Scientist: The target is a type II toxin-antitoxin system RelE family toxin from Streptomyces.

Target sequence: MASTPRFTTTAQSALHALSPDVLQRYWTEIQSIAADPYGKGRPLRGIEDPYDRVLSFGDGWIRYSVRPLEEPEVLITDLDWYTL

Starting minibinder: MIEYIINVVPAPDDEDDDGEAIYIQFTKEIPEGADLEEVREEILRRVKREYPGEEFTVFLRRVRRLQ

Predicted structure:
Amino acid sequence: MASTPRFTTTAQSALHALSPDVLQRYWTEIQSIAADPYGKGRPLRGIEDPYDRVLSFGDGWIRYSVRPLEEPEVLITDLDWYTL
Amino acid sequence: MIEYIINVVPAPDDEDDDGEAIYIQFTKEIPEGADLEEVREEILRRVKREYPGEEFTVFLRRVRRLQ
Repeated sequence: MASTPRFTTTAQSALHALSPDVLQRYWTEIQSIAADPYGKGRPLRGIEDPYDRVLSFGDGWIRYSVRPLEEPEVLITDLDWYTL
Repeated sequence: MIEYIINVVPAPDDEDDDGEAIYIQFTKEIPEGADLEEVREEILRRVKREYPGEEFTVFLRRVRRLQ
């Protein structure tokens, strides 16, 4: 299991822009990442940092990194929700 | 013109995907009043041409208005 996820300033700002219902959905997805940091999402192709991952779900996505420590550390770096 | 950050992300999958994901981020200036859905679809077509066999969703994030 991972430690409690941390958030960059960019990710925090993105979360604050979400409606309450969407934010609740994001917390669910973030918890699933914390529960299974390497089983969720996909690693990024061609990135020098092998720890960067992206999870896409429904109308949104989450960019994050997982440090390969004894207890993995998850850092949420960016996210967005589809709106037109 | 309005500046957007474009995020091209993998389409949602069912957790069975085993491959590395293609994630592309760039900026684009889009005229005020432009049909954003048409812009999104044009970007999607261009990206799919470069990476056939991959499924993507394109997100536009407004940054600021240029003068």

All structures and binding effects here are computed predictions, not experimental measurements.

What does P12T+A21T do to the binder?

Colleague: Predicted binding is greatly reduced, and the variant cannot be placed reliably on the target. In the starting binder, loop residue P12 rests against target S56, F57 and G58, while A21 touches target R42 and forms backbone-to-backbone hydrogen bonds with P43 and R45. Threonine could loosen the first site or crowd the second, but the effects cannot be separated.

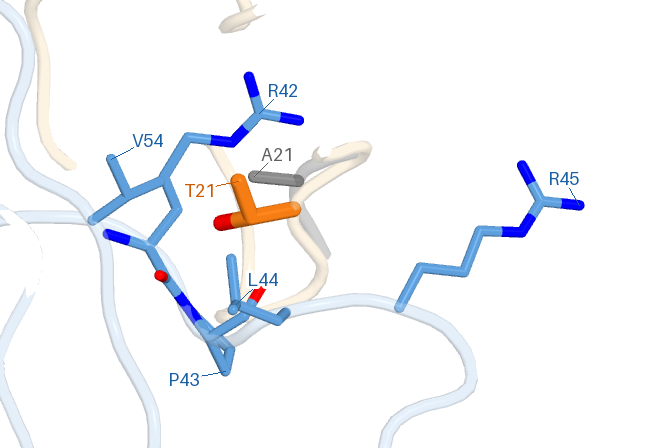
Binder A21T overlaid on the earlier pose near target R42, P43, L44, R45 and V54, with the old side chain gray, the new one orange and target residues blue. The close-ups each come from a single predicted structure, whose polar contacts are dashed; the discussion ignores those that don't recur across predictions.

Scientist: What about P10E, in the first strand?

Colleague: Predicted binding is improved, so this becomes the current lead. Glutamate keeps the backbone hydrogen bond to target S56 but gives up proline's contact with V54. Binder G19 and E20 also lose their backbone hydrogen bonds to target R42, so the contacts do not explain the gain.

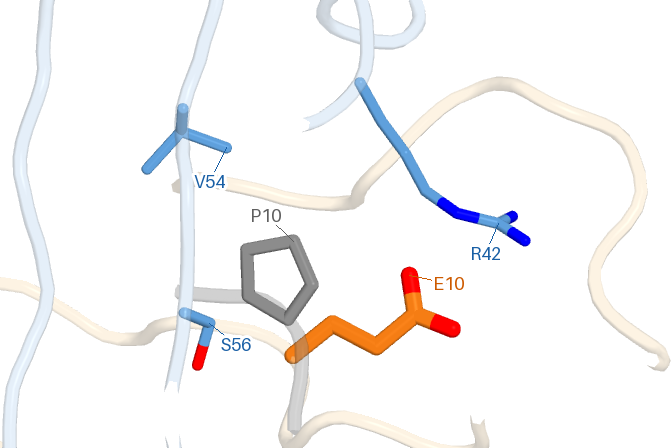
Binder P10E with target R42, V54 and S56.

Scientist: And F59Y, in the third strand?

Colleague: The calculation disfavors it. Phenylalanine nestles among target D59, G60, W61, D80, W81 and Y82. Tyrosine loses D59 and G60, although binder R40 gains a hydrogen bond to target Y82. The added hydroxyl may be awkward to accommodate in this partly aromatic site.

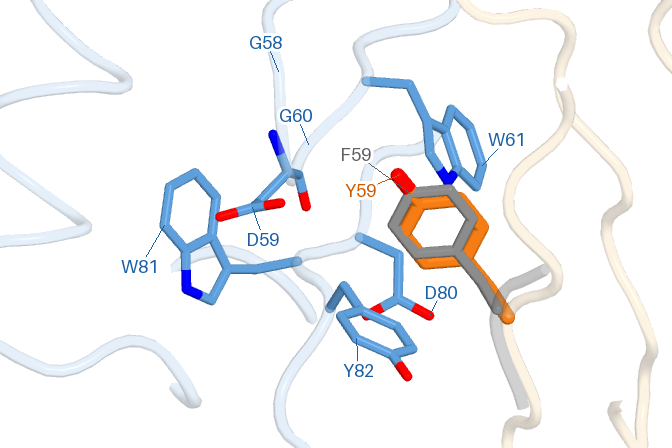
Binder F59Y with target G58 to W61 and D80 to Y82.

Scientist: How does I22E fare in the second strand?

Colleague: Predicted binding is weaker. Isoleucine only grazes target R45, whereas glutamate lies against it and forms a salt bridge, and binder E37 gains contact with target L84. Those additions do not account for the loss. Possibly glutamate supports the strand less well than a beta-branched residue.

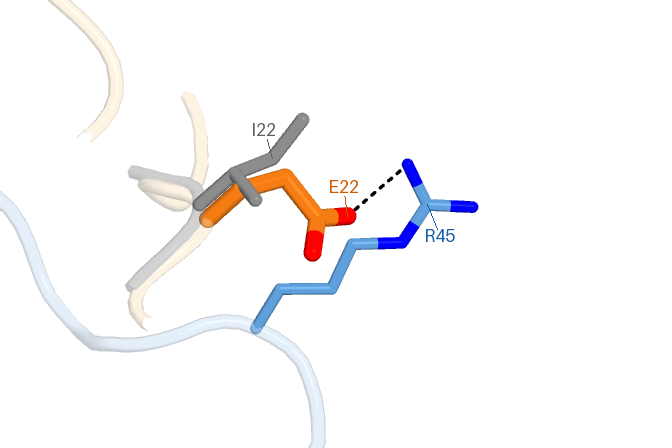
Binder I22E with target R45.

Scientist: What happens with D16N+Y23M?

Colleague: The pair is favored by the calculation, and both substitutions join P10E in the current lead. Loop position 16 has no lasting target contact either way. In the second strand, Y23 touches target L44, W61 and R63, while methionine trades R63 for V54, a hydrophobic setting that suits its flexible, nonpolar chain. Binder G19 and E20 also regain their hydrogen bonds to target R42. Neither substitution can take the credit alone.

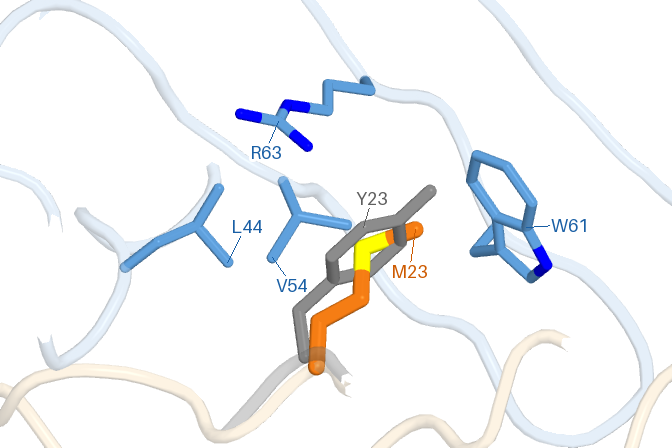
Binder Y23M with target L44, V54, W61 and R63.

Scientist: What does D17P do in the loop?

Colleague: It is predicted to be very harmful. Both aspartate and proline only brush target R42, but binder E20 loses contact with target P43. Proline might shift the loop in this design, though so small a contact change hardly explains so large a drop.

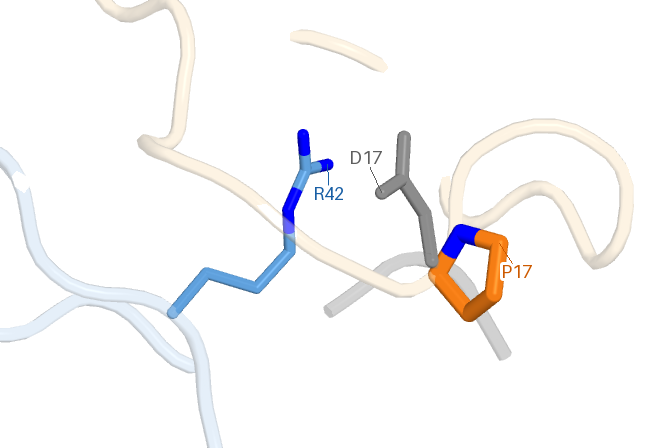
Binder D17P with target R42.

Scientist: How does F59Y behave on this lead?

Colleague: Predicted binding is reduced. This time tyrosine keeps all of phenylalanine's neighbors, while binder R40 loses a hydrogen bond to the backbone of target T83. Lost contact with target D59 and G60 therefore cannot be the general explanation.

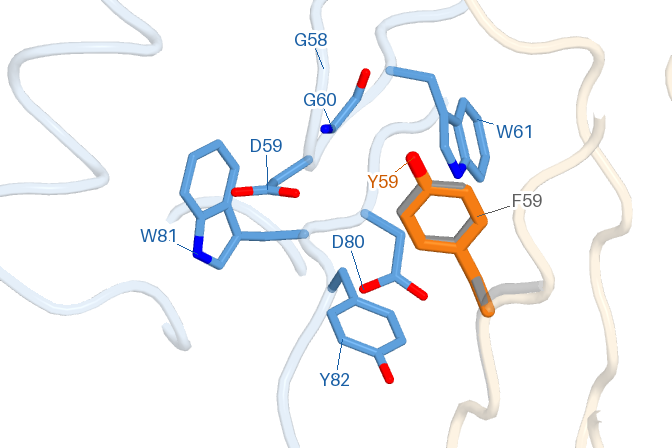
Binder F59Y with target G58 to W61 and D80 to Y82.

Scientist: And F59Y+V63L?

Colleague: That combination is disfavored by the calculation. Position 59 keeps its partners, position 63 on the same strand has no persistent target contact with either side chain, and binder P12 loses target G58. F59Y alone could account for the decline, leaving the effect of V63L uncertain.

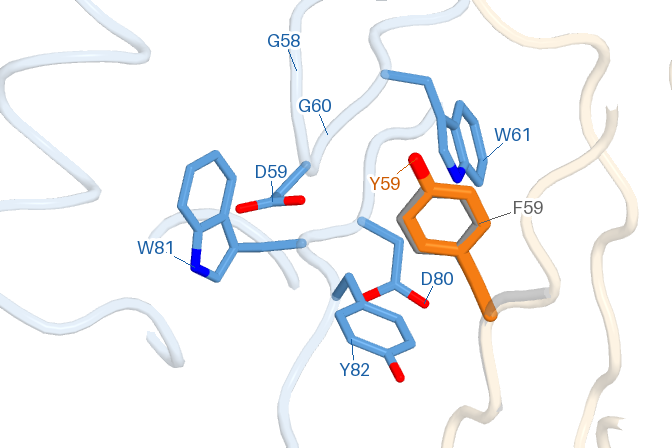
Binder F59Y with target G58 to W61 and D80 to Y82.

Scientist: What about I5R, in the first strand?

Colleague: Predicted binding is weaker. Neither residue makes steady contact with the target, so the interface offers no explanation. Replacing a hydrophobic strand residue with a charged one may unsettle the binder's own fold.

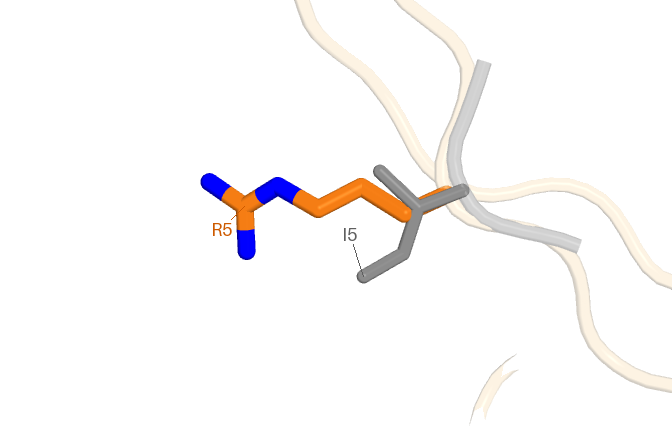
Binder I5R, with no target residue close enough to be drawn.

Scientist: What comes of L60S, in the third strand?

Colleague: The calculation strongly disfavors it. Leucine and serine both just skim target D80, and the losses lie elsewhere. Binder E10 loses its backbone hydrogen bond to target S56, and binder R40 lets go of target Y82 and T83. Such scattered changes suggest that leucine's bulk helps hold the binder in shape.

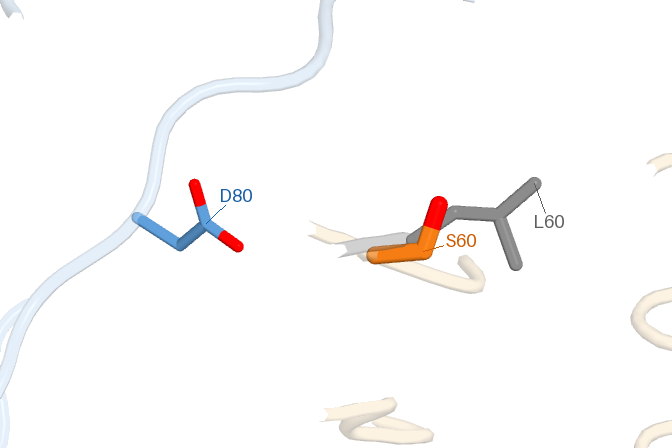
Binder L60S with target D80.

Scientist: And E20I, in the loop?

Colleague: Predicted binding is much weaker, with no dependable bound arrangement. In the current lead, E20 makes a backbone hydrogen bond to target R42 and lies along P43, L44 and R45. Isoleucine removes a negative charge near these arginines and adds branching beside the backbone, either of which might disrupt the fit.

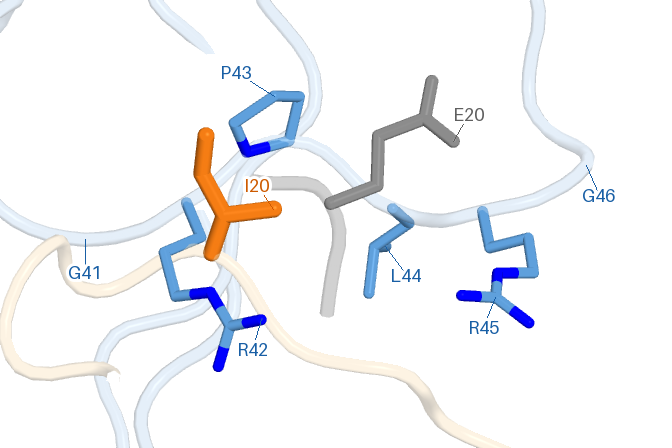
Binder E20I overlaid on the earlier pose near target G41 to G46.

Scientist: What does I5R+I22T give?

Colleague: The pair is predicted to be harmful. Binder R5 now comes faintly into contact with target T10 and D78. T22 replaces isoleucine's packing against target R45 with a hydrogen bond, and binder E54 gains a salt bridge to that arginine. I5R is disfavored alone, so it may be responsible here.

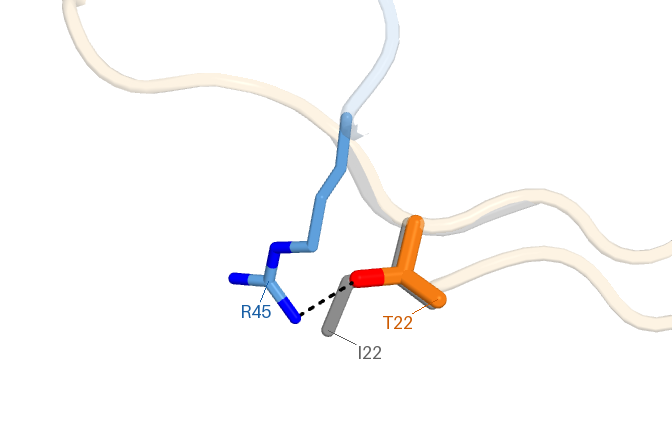
Binder I22T with target R45.

Scientist: How about R40N, in the helix?

Colleague: Predicted binding is stronger, and R40N is carried into the current lead. Arginine leans on target Y82 and hydrogen-bonds to the T83 backbone, while asparagine instead touches L84, the end of the target chain. The shorter, neutral side chain may let that tail settle more comfortably, though the contacts alone do not establish why.

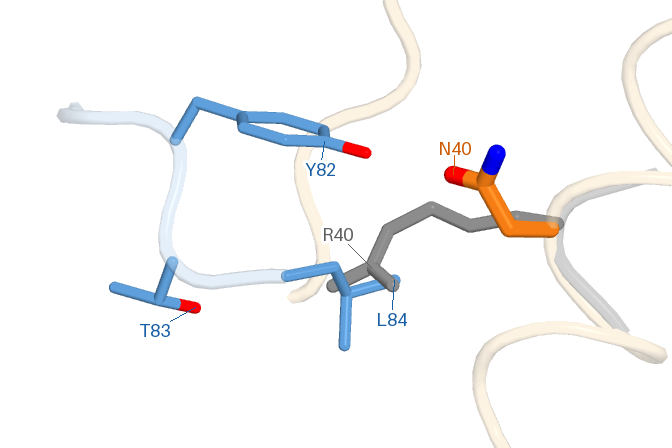
Binder R40N with target Y82, T83 and L84.

Scientist: What is the effect of P12Y?

Colleague: Predicted binding is reduced. Proline sits against target S56, F57 and G58. Tyrosine keeps S56, hydrogen-bonds to its backbone and reaches R42, but leaves F57 and G58. Binder G19 and E20 also lose their hydrogen bonds to target R42, suggesting that compact, rigid proline positions the loop better.

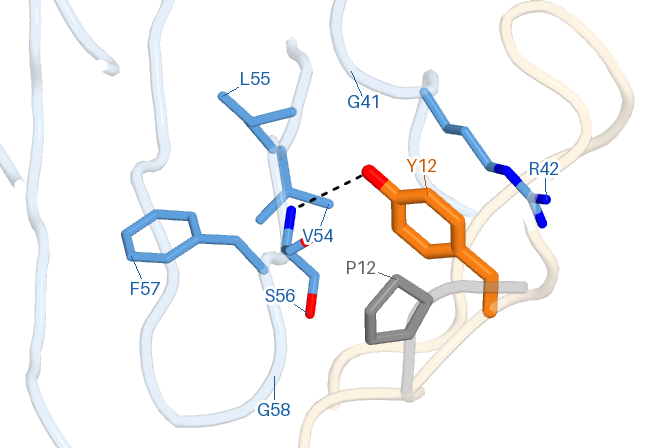
Binder P12Y with target G41, R42 and V54 to G58.

Scientist: And G19A+F59Y?

Colleague: The calculation disfavors this variant. Glycine's backbone hydrogen bond to target R42 gives way to glancing alanine contacts with R42 and P43, while position 59 keeps its neighbors. Binder P12 loses target F57 and G58, and binder D17 loses a salt bridge it makes with target R42 in this lead. The loop may need glycine's flexibility, but F59Y prevents a clean attribution.

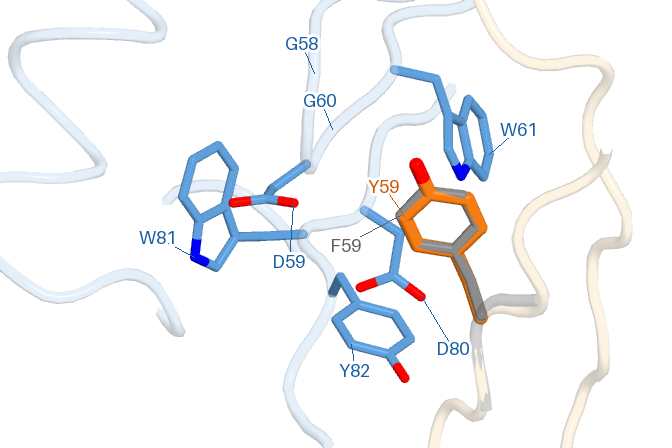
Binder F59Y with target G58 to W61 and D80 to Y82.

Scientist: What does I22T do by itself?

Colleague: Predicted binding is essentially unchanged, so the current lead keeps isoleucine. Packing against target R45 again becomes a hydrogen bond, and binder Y51 gains contact with that arginine. Threonine retains the beta-branching that glutamate lacks, which may explain its tolerance. This also points toward I5R as the liability in the earlier pair, although the lead differs.

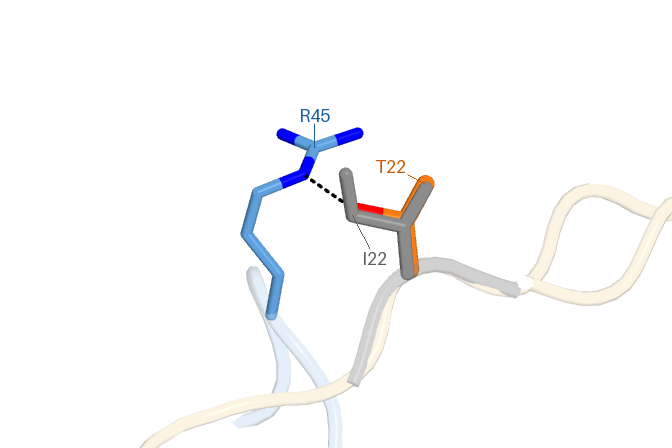
Binder I22T with target R45.

Scientist: What about A11S+D17P?

Colleague: Together they are predicted to be harmless, but bring no gain and are not kept. Alanine has no regular target contact, whereas serine lightly touches target R42 and S56. Proline replaces aspartate's packing and salt bridge with only a faint touch on R42. The contacts do not explain the contrast with D17P alone. Either A11S or the intervening R40N could make the difference.

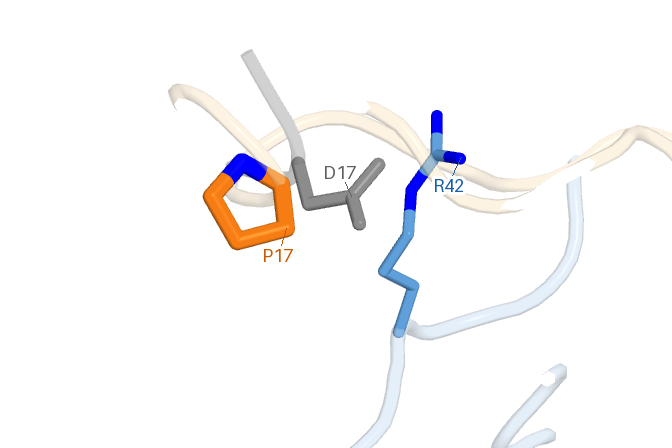
Binder D17P with target R42.

Scientist: And L36F, in the helix?

Colleague: Predicted binding is sharply reduced. Leucine fits against target L84, while phenylalanine scarcely meets it. The larger, flat ring may fit poorly there or disturb how the helix sits within the binder.

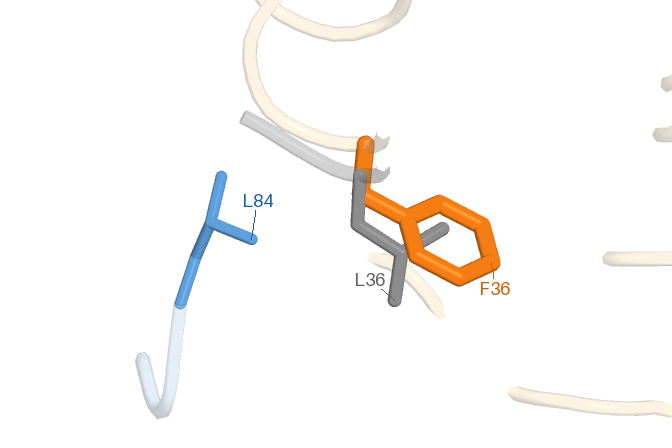
Binder L36F with target L84.

Scientist: Which design comes out best overall?

Colleague: The one carrying P10E+D16N+Y23M+R40N. Its predicted binding is much stronger than the starting binder's, and its interface is modelled with confidence.

Final sequence: MIEYIINVVEAPDDENDDGEAIMIQFTKEIPEGADLEEVNEEILRRVKREYPGEEFTVFLRRVRRLQ

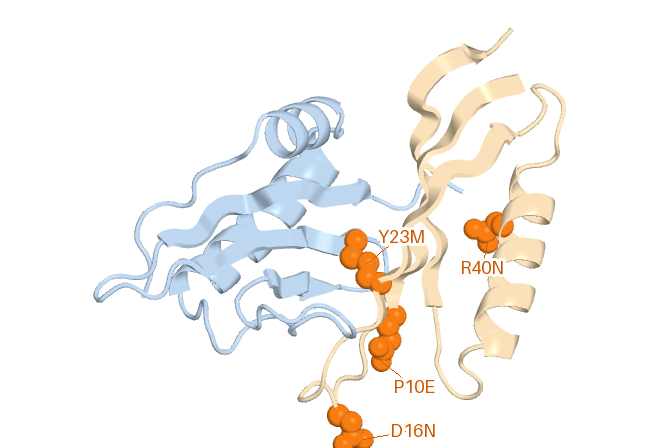
The final complex, with the target pale blue, the binder pale orange and side chains that differ from the start as orange spheres.

Scientist: What does this target want from a binder?

Colleague: The predictions favor a loop that follows target R42 to R45, with binder G19, E20 and A21 supplying backbone hydrogen bonds. Acidic side chains suit this basic stretch: binder E10 and D17 both form salt bridges with target R42 in the final model, though the D17 bridge appears dispensable in some settings. Binder position 22 accepts beta-branched isoleucine or threonine beside target R45, and proline is preferred at binder position 12, against target S56 to G58.

Around target W61, the predictions favor largely nonpolar contact from binder V9, M23 and F59, alongside N7. Binder R61 supplies positive charge for target D78 and D80. At the target's tail, binder T57 meets Y82, while L84 is best served by leucine at binder position 36 and asparagine rather than arginine at 40.

The substitutions to avoid are F59Y, bulky rings at binder positions 12 and 36, E20I and I22E, while D17P is risky. Hydrophobic binder residues I5 and L60 are worth keeping despite having little or no target contact. An extra salt bridge or hydrogen bond does not by itself mean stronger predicted binding.